# A helical minibinder against a Sphingobacterium DUF4369 protein

The target, a DUF4369 domain-containing protein from Sphingobacterium: MKSNYFILLFLLITISTTGGIYGQVRVVEKAEREIYRSGKNTAYEIGSFELKNGQRKIYFRDCNEKENKLSFGEVILQSQQDFDYLYTVITDGFNQKVDLPIKIDLGDSYLFLHYDKVIGATILQIGHAYKNTPYKKMLSTTLSKKDINKLFEK

The starting binder, 91 residues long: DSEEIEKEFIKLLRKYLKNNSKEDLHDLLQFLKDNKDQSADRFFRILEVLEEEFDEEEDADDDDDDDDMTKEQKYVKDLKELKELFKKLKQ

Folding the sequences together gives this model.
Amino acid sequence: MKSNYFILLFLLITISTTGGIYGQVRVVEKAEREIYRSGKNTAYEIGSFELKNGQRKIYFRDCNEKENKLSFGEVILQSQQDFDYLYTVITDGFNQKVDLPIKIDLGDSYLFLHYDKVIGATILQIGHAYKNTPYKKMLSTTLSKKDINKLFEK
Amino acid sequence: DSEEIEKEFIKLLRKYLKNNSKEDLHDLLQFLKDNKDQSADRFFRILEVLEEEFDEEEDADDDDDDDDMTKEQKYVKDLKELKELFKKLKQ
Repeated sequence: MKSNYFILLFLLITISTTGGIYGQVRVVEKAEREIYRSGKNTAYEIGSFELKNGQRKIYFRDCNEKENKLSFGEVILQSQQDFDYLYTVITDGFNQKVDLPIKIDLGDSYLFLHYDKVIGATILQIGHAYKNTPYKKMLSTTLSKKDINKLFEK
Repeated sequence: DSEEIEKEFIKLLRKYLKNNSKEDLHDLLQFLKDNKDQSADRFFRILEVLEEEFDEEEDADDDDDDDDMTKEQKYVKDLKELKELFKKLKQ
């Protein structure tokens, strides 16, 4: 009646010519699931990931880098609710006349939403800066509403 | 400052797309020339994103092509032409 021990023992046999229980299979927990990635290996790279415990990560290559040095902004949202709320804030900004960047407090950092209108179209850049180094602000590539929908799995 | 350069580019681009004048085109291309070593790729990205935004409103409901292009189709055409002109200037 302990049939799952046979399965586990079978796995150990296939792996453990090295000696018993100590050399056995360990389950490695997946750290991330990719939601979206655009511009892979380019200066315009941006993407989003689902982390364990429901956290979400948004990352982007810094478009303000003067030198040819790789620099990435990274933003961690603590929950799916925070991630979904950020989506509503961003999409609401596409529908509004925004003269100044929208500033969002993430705890140890700020997120900035820079909108520009060109005729009837709106474009966005996302900015990020840690509170302890506010002048080291990173800016994403220019983003469409379609890019935002993909980043947030919408 | 690169943020100020992008704001000025967008201002010139808006003016050209709205008025479609030769003077506005000249001003826009001259601005590109003055900033191409620093910002050309960012200008291209802006043009691509705007083209996508205008094309996203594509005419699912537009079943006839009487009456000439829609405004959005005109903007897409103008943006595509600008991208070609920018490629020539980068050389």

The site included a target strand and turn from Asp116 to Gln125, a loop from Thr141 to Ser144 leading into a helix, and loop residues Tyr44, Cys63 and Asn64. The binder's second helix supplied most contacts, with others from the first and third. Every structure here, and every gain, loss or tie in binding, was computed rather than measured. Each candidate was compared with the baseline, the best design up to that point.

## The second helix and the target loops

Versus the baseline, R45V+E53N was predicted to be a far weaker binder. Binder Arg45 had lain against target Tyr44, hydrogen-bonded to Thr141 and the Thr142 backbone, and formed a salt bridge with Asp147. Binder Glu53 had rested on target Ser144 and bonded to the Lys145 backbone. Shorter, uncharged replacements may have lost that reach, but the candidate could not be placed reliably, and neither edit could be blamed alone.

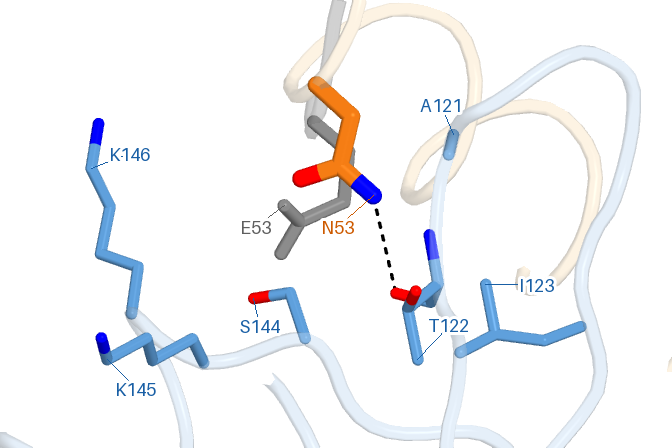
E53N near target Ser144 and Lys145, with the old side chain gray, the new one orange and target residues blue. These views use one predicted model apiece and draw its polar contacts as dashes; the description keeps to bonds found in a majority of the models.

Introducing V49A raised predicted binding. Binder Val49 had touched target Ile123, Thr142 and Ser144, and alanine kept only the latter two. Binder Arg45 also lost its bonds to target Thr142 and Asp147. Contacts alone did not explain the gain, though a lone methyl group may have let the helix sit more comfortably against the loop. This candidate became the baseline.

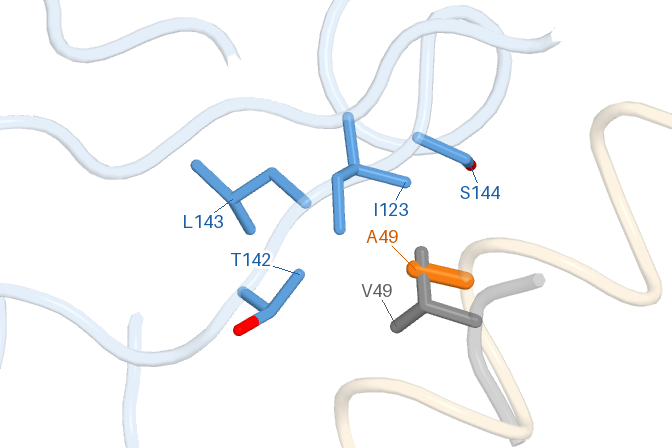
V49A beside target Ile123, Thr142 and Ser144.

With A49I+F54D, the baseline was expected to remain much the better binder. Binder Ala49 had fitted against target Thr142 and Ser144, and binder Phe54 against target Ile119 and Ala121. No dependable arrangement emerged for the candidate. Crowding at 49 and a charge beside nonpolar residues at 54 were both plausible causes.

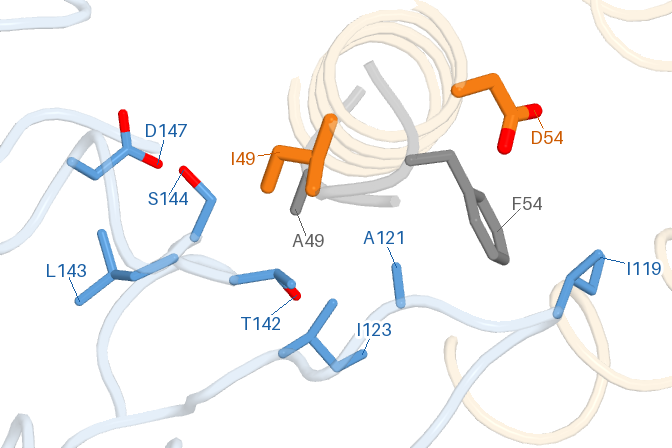
A49I+F54D among target Ile119, Ala121, Thr142 and Ser144.

In the model, I46N+L50V greatly weakened the interface. Binder Ile46 had leaned on target Thr142, and binder Leu50 on target Val118 and Ile123. A polar amide and a shorter branch may have covered this surface poorly, but the complex was too uncertain to show new contacts.

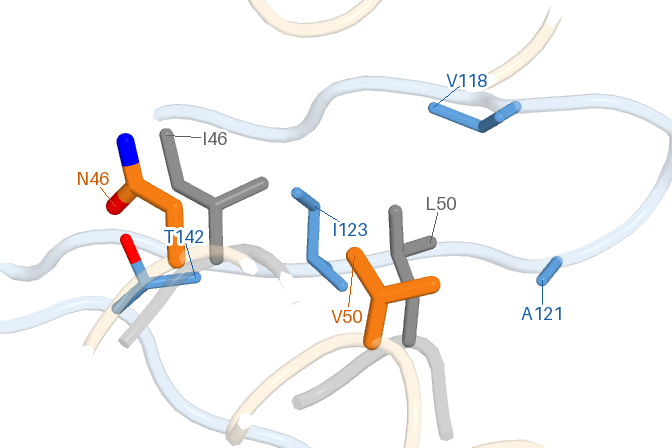
I46N+L50V laid onto the earlier pose, with target Val118, Ile123 and Thr142.

Against the baseline, I46Y+E53Y was probably a much poorer binder. Large aromatic rings replaced the isoleucine beside target Thr142 and the glutamate that reached the target's Lys145 backbone. Either might have been hard to accommodate, and the prediction settled on no trustworthy binding mode.

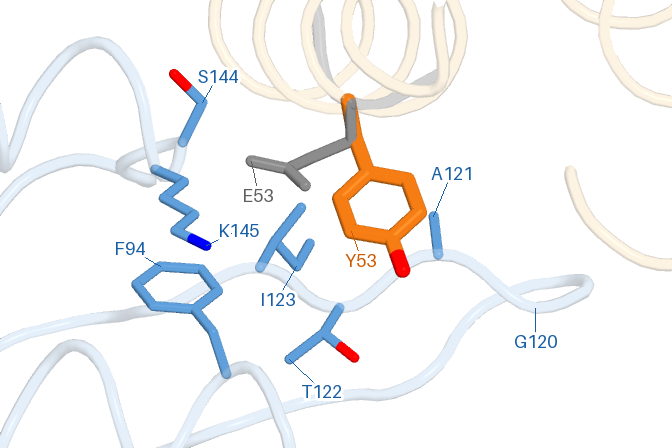
E53Y near target Ala121, Ser144 and Lys145.

Introducing R45Y lowered predicted binding. In the baseline, binder Arg45 simply lay against target Tyr44. Tyrosine did the same, and binder Asp41 gained contact with that ring too, so the contacts left the decline unexplained. Arginine's charge or flexibility may have mattered even without a steady salt bridge.

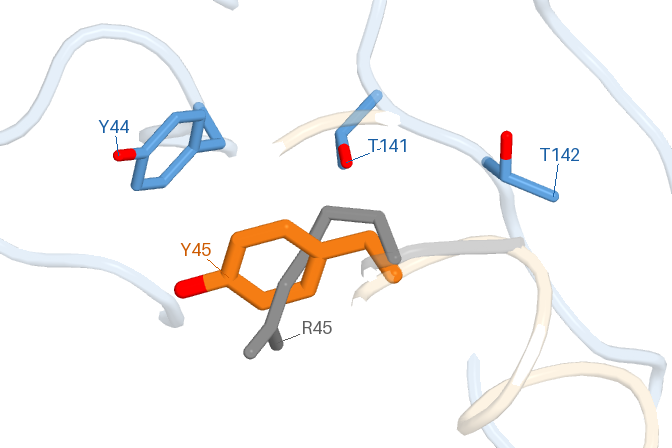
R45Y beside target Tyr44, Thr141 and Thr142.

## The target strand and the binder's periphery

With E6Q+E57M, the baseline was outperformed in the prediction. On the first helix, binder Glu6 had only grazed target Gln125, whereas glutamine, whose amide can both donate and accept, hydrogen-bonded to it. On the second, binder Glu57 had lacked a steady partner, whereas methionine settled over target Gly120 and Ala121, a small-residue turn suited to a flexible nonpolar chain. Binder Arg14 also gained contact with target Ile119, and binder Asp41 with target Tyr44. Either edit could have driven the gain, and both joined V49A in the baseline.

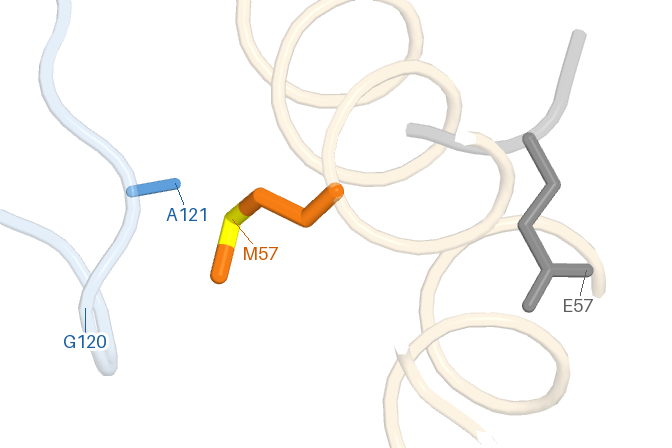
E57M by target Gly120 and Ala121, with the old binder laid onto the new pose.

The model indicated that L85Q left the interface about as strong. Neither residue at this third-helix position steadily touched the target, which probably explained the tie, although binder Ala49 lost contact with target Ser144. The baseline stayed.

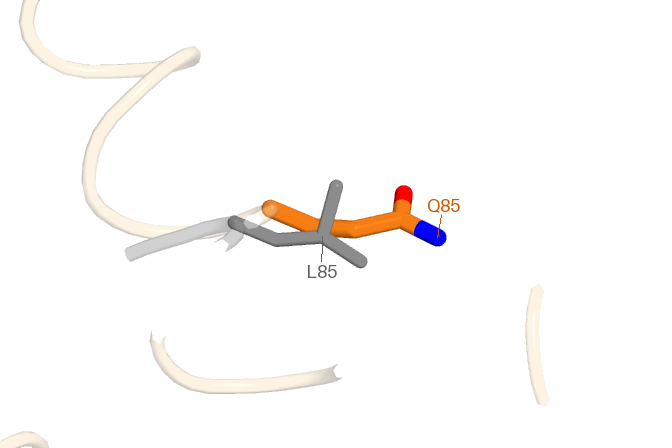
L85Q, with no target residue close enough to draw.

Versus the baseline, S2D+K74R was probably an equally good binder. At the start of the first helix, serine's hydrogen bond to target Asn64 gave way to aspartate's salt bridge with target Lys66, apparently an even trade. Binder position 74 had no lasting target contact with either basic residue. Neither edit was kept.

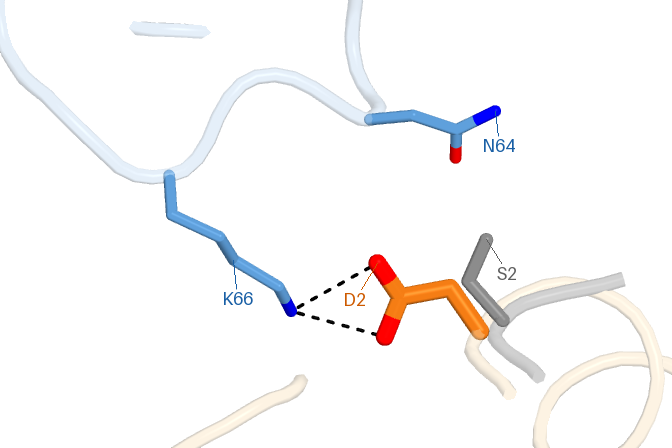
S2D near target Asn64 and Lys66.

## The face against Thr142

Introducing I46R sharply lowered predicted binding. Isoleucine had offered target Thr142 a compact nonpolar surface, and with arginine the binder's placement became uncertain. This single edit showed that position 46 mattered in itself. Together with the paired asparagine and tyrosine edits, it suggested a snug site ill suited to polar or oversized groups.

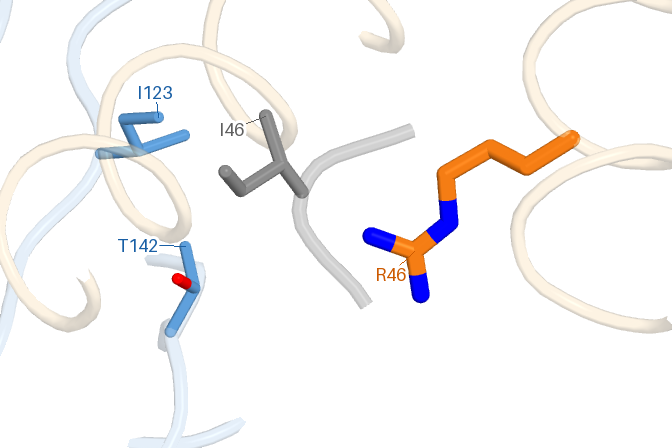
I46R laid onto the earlier pose, with target Ile123 and Thr142.

With A49M, the baseline was predicted to stay far ahead. Methionine kept alanine's contacts with target Thr142 and Ser144 and added Ile123 and Leu143. Elsewhere, binder Glu3 gained a salt bridge to target Lys137, and binder Ile10 met target Val118 and Ile123. However, binder Arg42 lost its hydrogen bonds to target Cys63 and Asn64, and binder Arg14 left target Ile119. The larger side chain may have shifted the whole binder, consistent with alanine also beating valine. More local contact did not mean a better design.

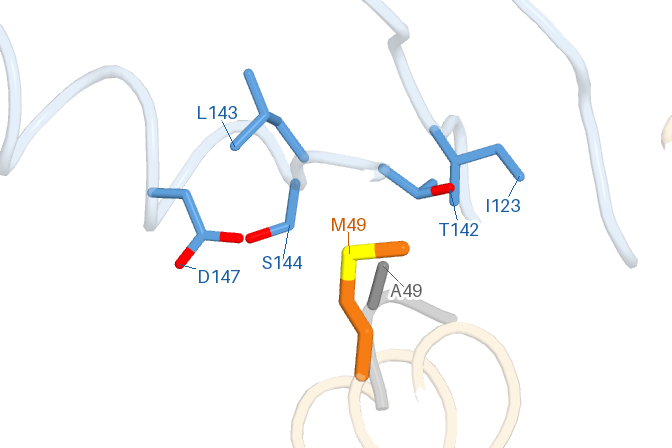
A49M against target Ile123, Thr142, Leu143 and Ser144.

## Outlying positions and the Tyr44 edge

In the model, K11R+L25K left binding essentially intact. These positions, on the binder's first and second helices, had no steady target partner before or after, so the added charge presumably had little to act on. The baseline was retained.

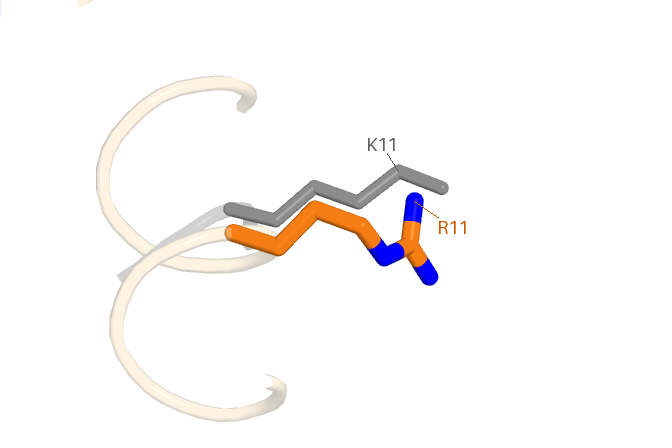
K11R, with no target residue near enough to draw.

Compared with the baseline, D41E was probably just as good a binder. The longer acid lay against target Tyr44 as aspartate had, suggesting room for either. Binder Ser2 lost its hydrogen bond to target Asn64 without evident cost. The edit was not adopted.

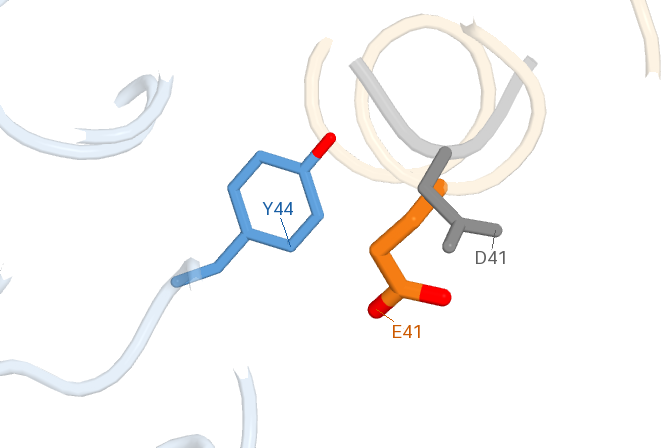
D41E beside target Tyr44.

Introducing N35H+D41N left predicted binding about the same. Binder position 35 remained without a stable target contact, and asparagine at 41 still met target Tyr44, suggesting that negative charge was dispensable there. Binder Leu17 lost touch with target Ile119. The baseline again stood.

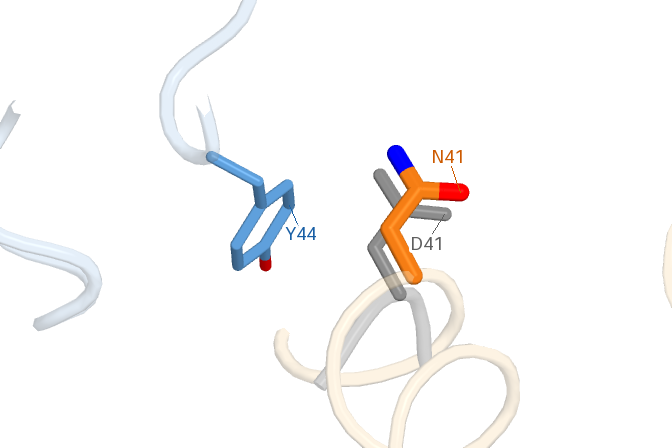
D41N beside target Tyr44.

## The Ile119 turn and the binder's flanks

With E53S+F54L, the baseline was expected to be the better binder. Serine gave up glutamate's contacts with target Ser144 and Lys145 and instead bonded to the target's Thr122 backbone. Leucine kept phenylalanine's contact with target Ala121 but missed Ile119. Both side chains seemed too short for their old roles, though their effects could not be separated.

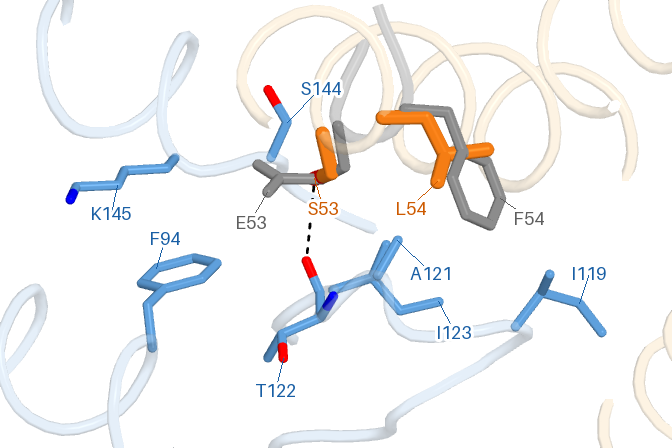
E53S+F54L among target Ile119, Ala121, Thr122, Ser144 and Lys145.

The model found that S2D+V76I left binding roughly unchanged. This time aspartate replaced serine's hydrogen bond with only glancing contact to target Asn64 and Lys66, so the earlier salt bridge looked unreliable. Binder position 76 had no steady target partner either way. Binder Glu3 gained contact with target Leu139, while binder Leu17 lost target Ile119. Neither edit was carried forward.

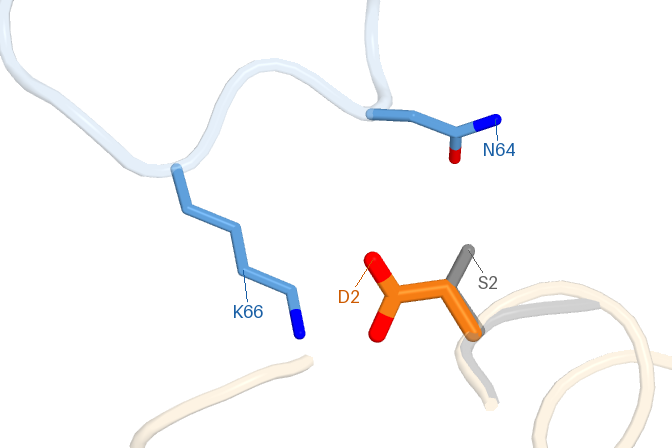
S2D near target Asn64 and Lys66.

Versus the baseline, F54A was probably the weaker binder. The ring had covered target Ile119 and Ala121, while alanine scarcely reached Ala121, and binder Arg14 also lost contact with Ile119. New contacts from binder Glu3, Glu53 and Tyr75, to target Leu139, Ala121 and the Val118 backbone respectively, did not compensate. As with leucine and aspartate, the result suggested that this turn needed a broad nonpolar cover.

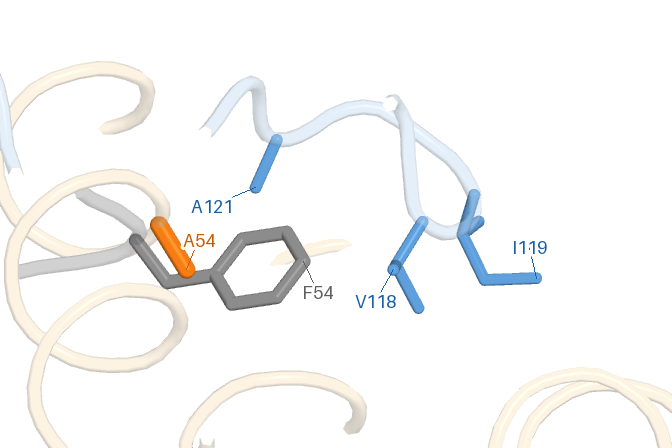
F54A near target Val118, Ile119 and Ala121.

## What the target wants from a binder

The best design carried E6Q+V49A+E57M. It had a confidently modelled interface and was predicted to bind far better than the start.

Its sequence: DSEEIQKEFIKLLRKYLKNNSKEDLHDLLQFLKDNKDQSADRFFRILEALEEEFDEMEDADDDDDDDDMTKEQKYVKDLKELKELFKKLKQ

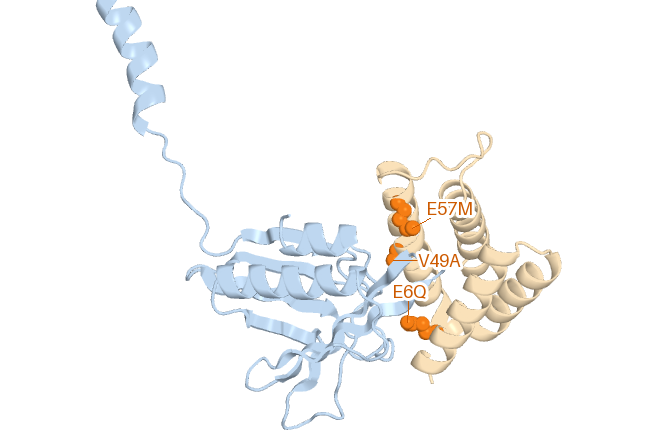
The final complex, with the target pale blue, the binder pale orange and side chains changed from the start as orange spheres.

The predictions favored a second helix with side chains sized to their sites: compact, nonpolar Ile46 against target Thr142, small Ala49 against target Thr142 and Ser144, and aromatic Phe54 over target Ile119 and Ala121. They also preferred binder Arg45 to tyrosine beside target Tyr44. Evidence came only from paired edits for keeping binder Leu50 on target Val118 and Ile123, and binder Glu53 within reach of the target's Lys145 backbone. The same held for adding binder Gln6 opposite target Gln125 and binder Met57 over target Gly120 and Ala121.

Binder positions 2 and 41 tolerated the polar alternatives tried, and edits away from the interface made little predicted difference. The changes to avoid, according to the predictions, were bulk at 49, a long charged side chain at 46, and loss of the ring at 54.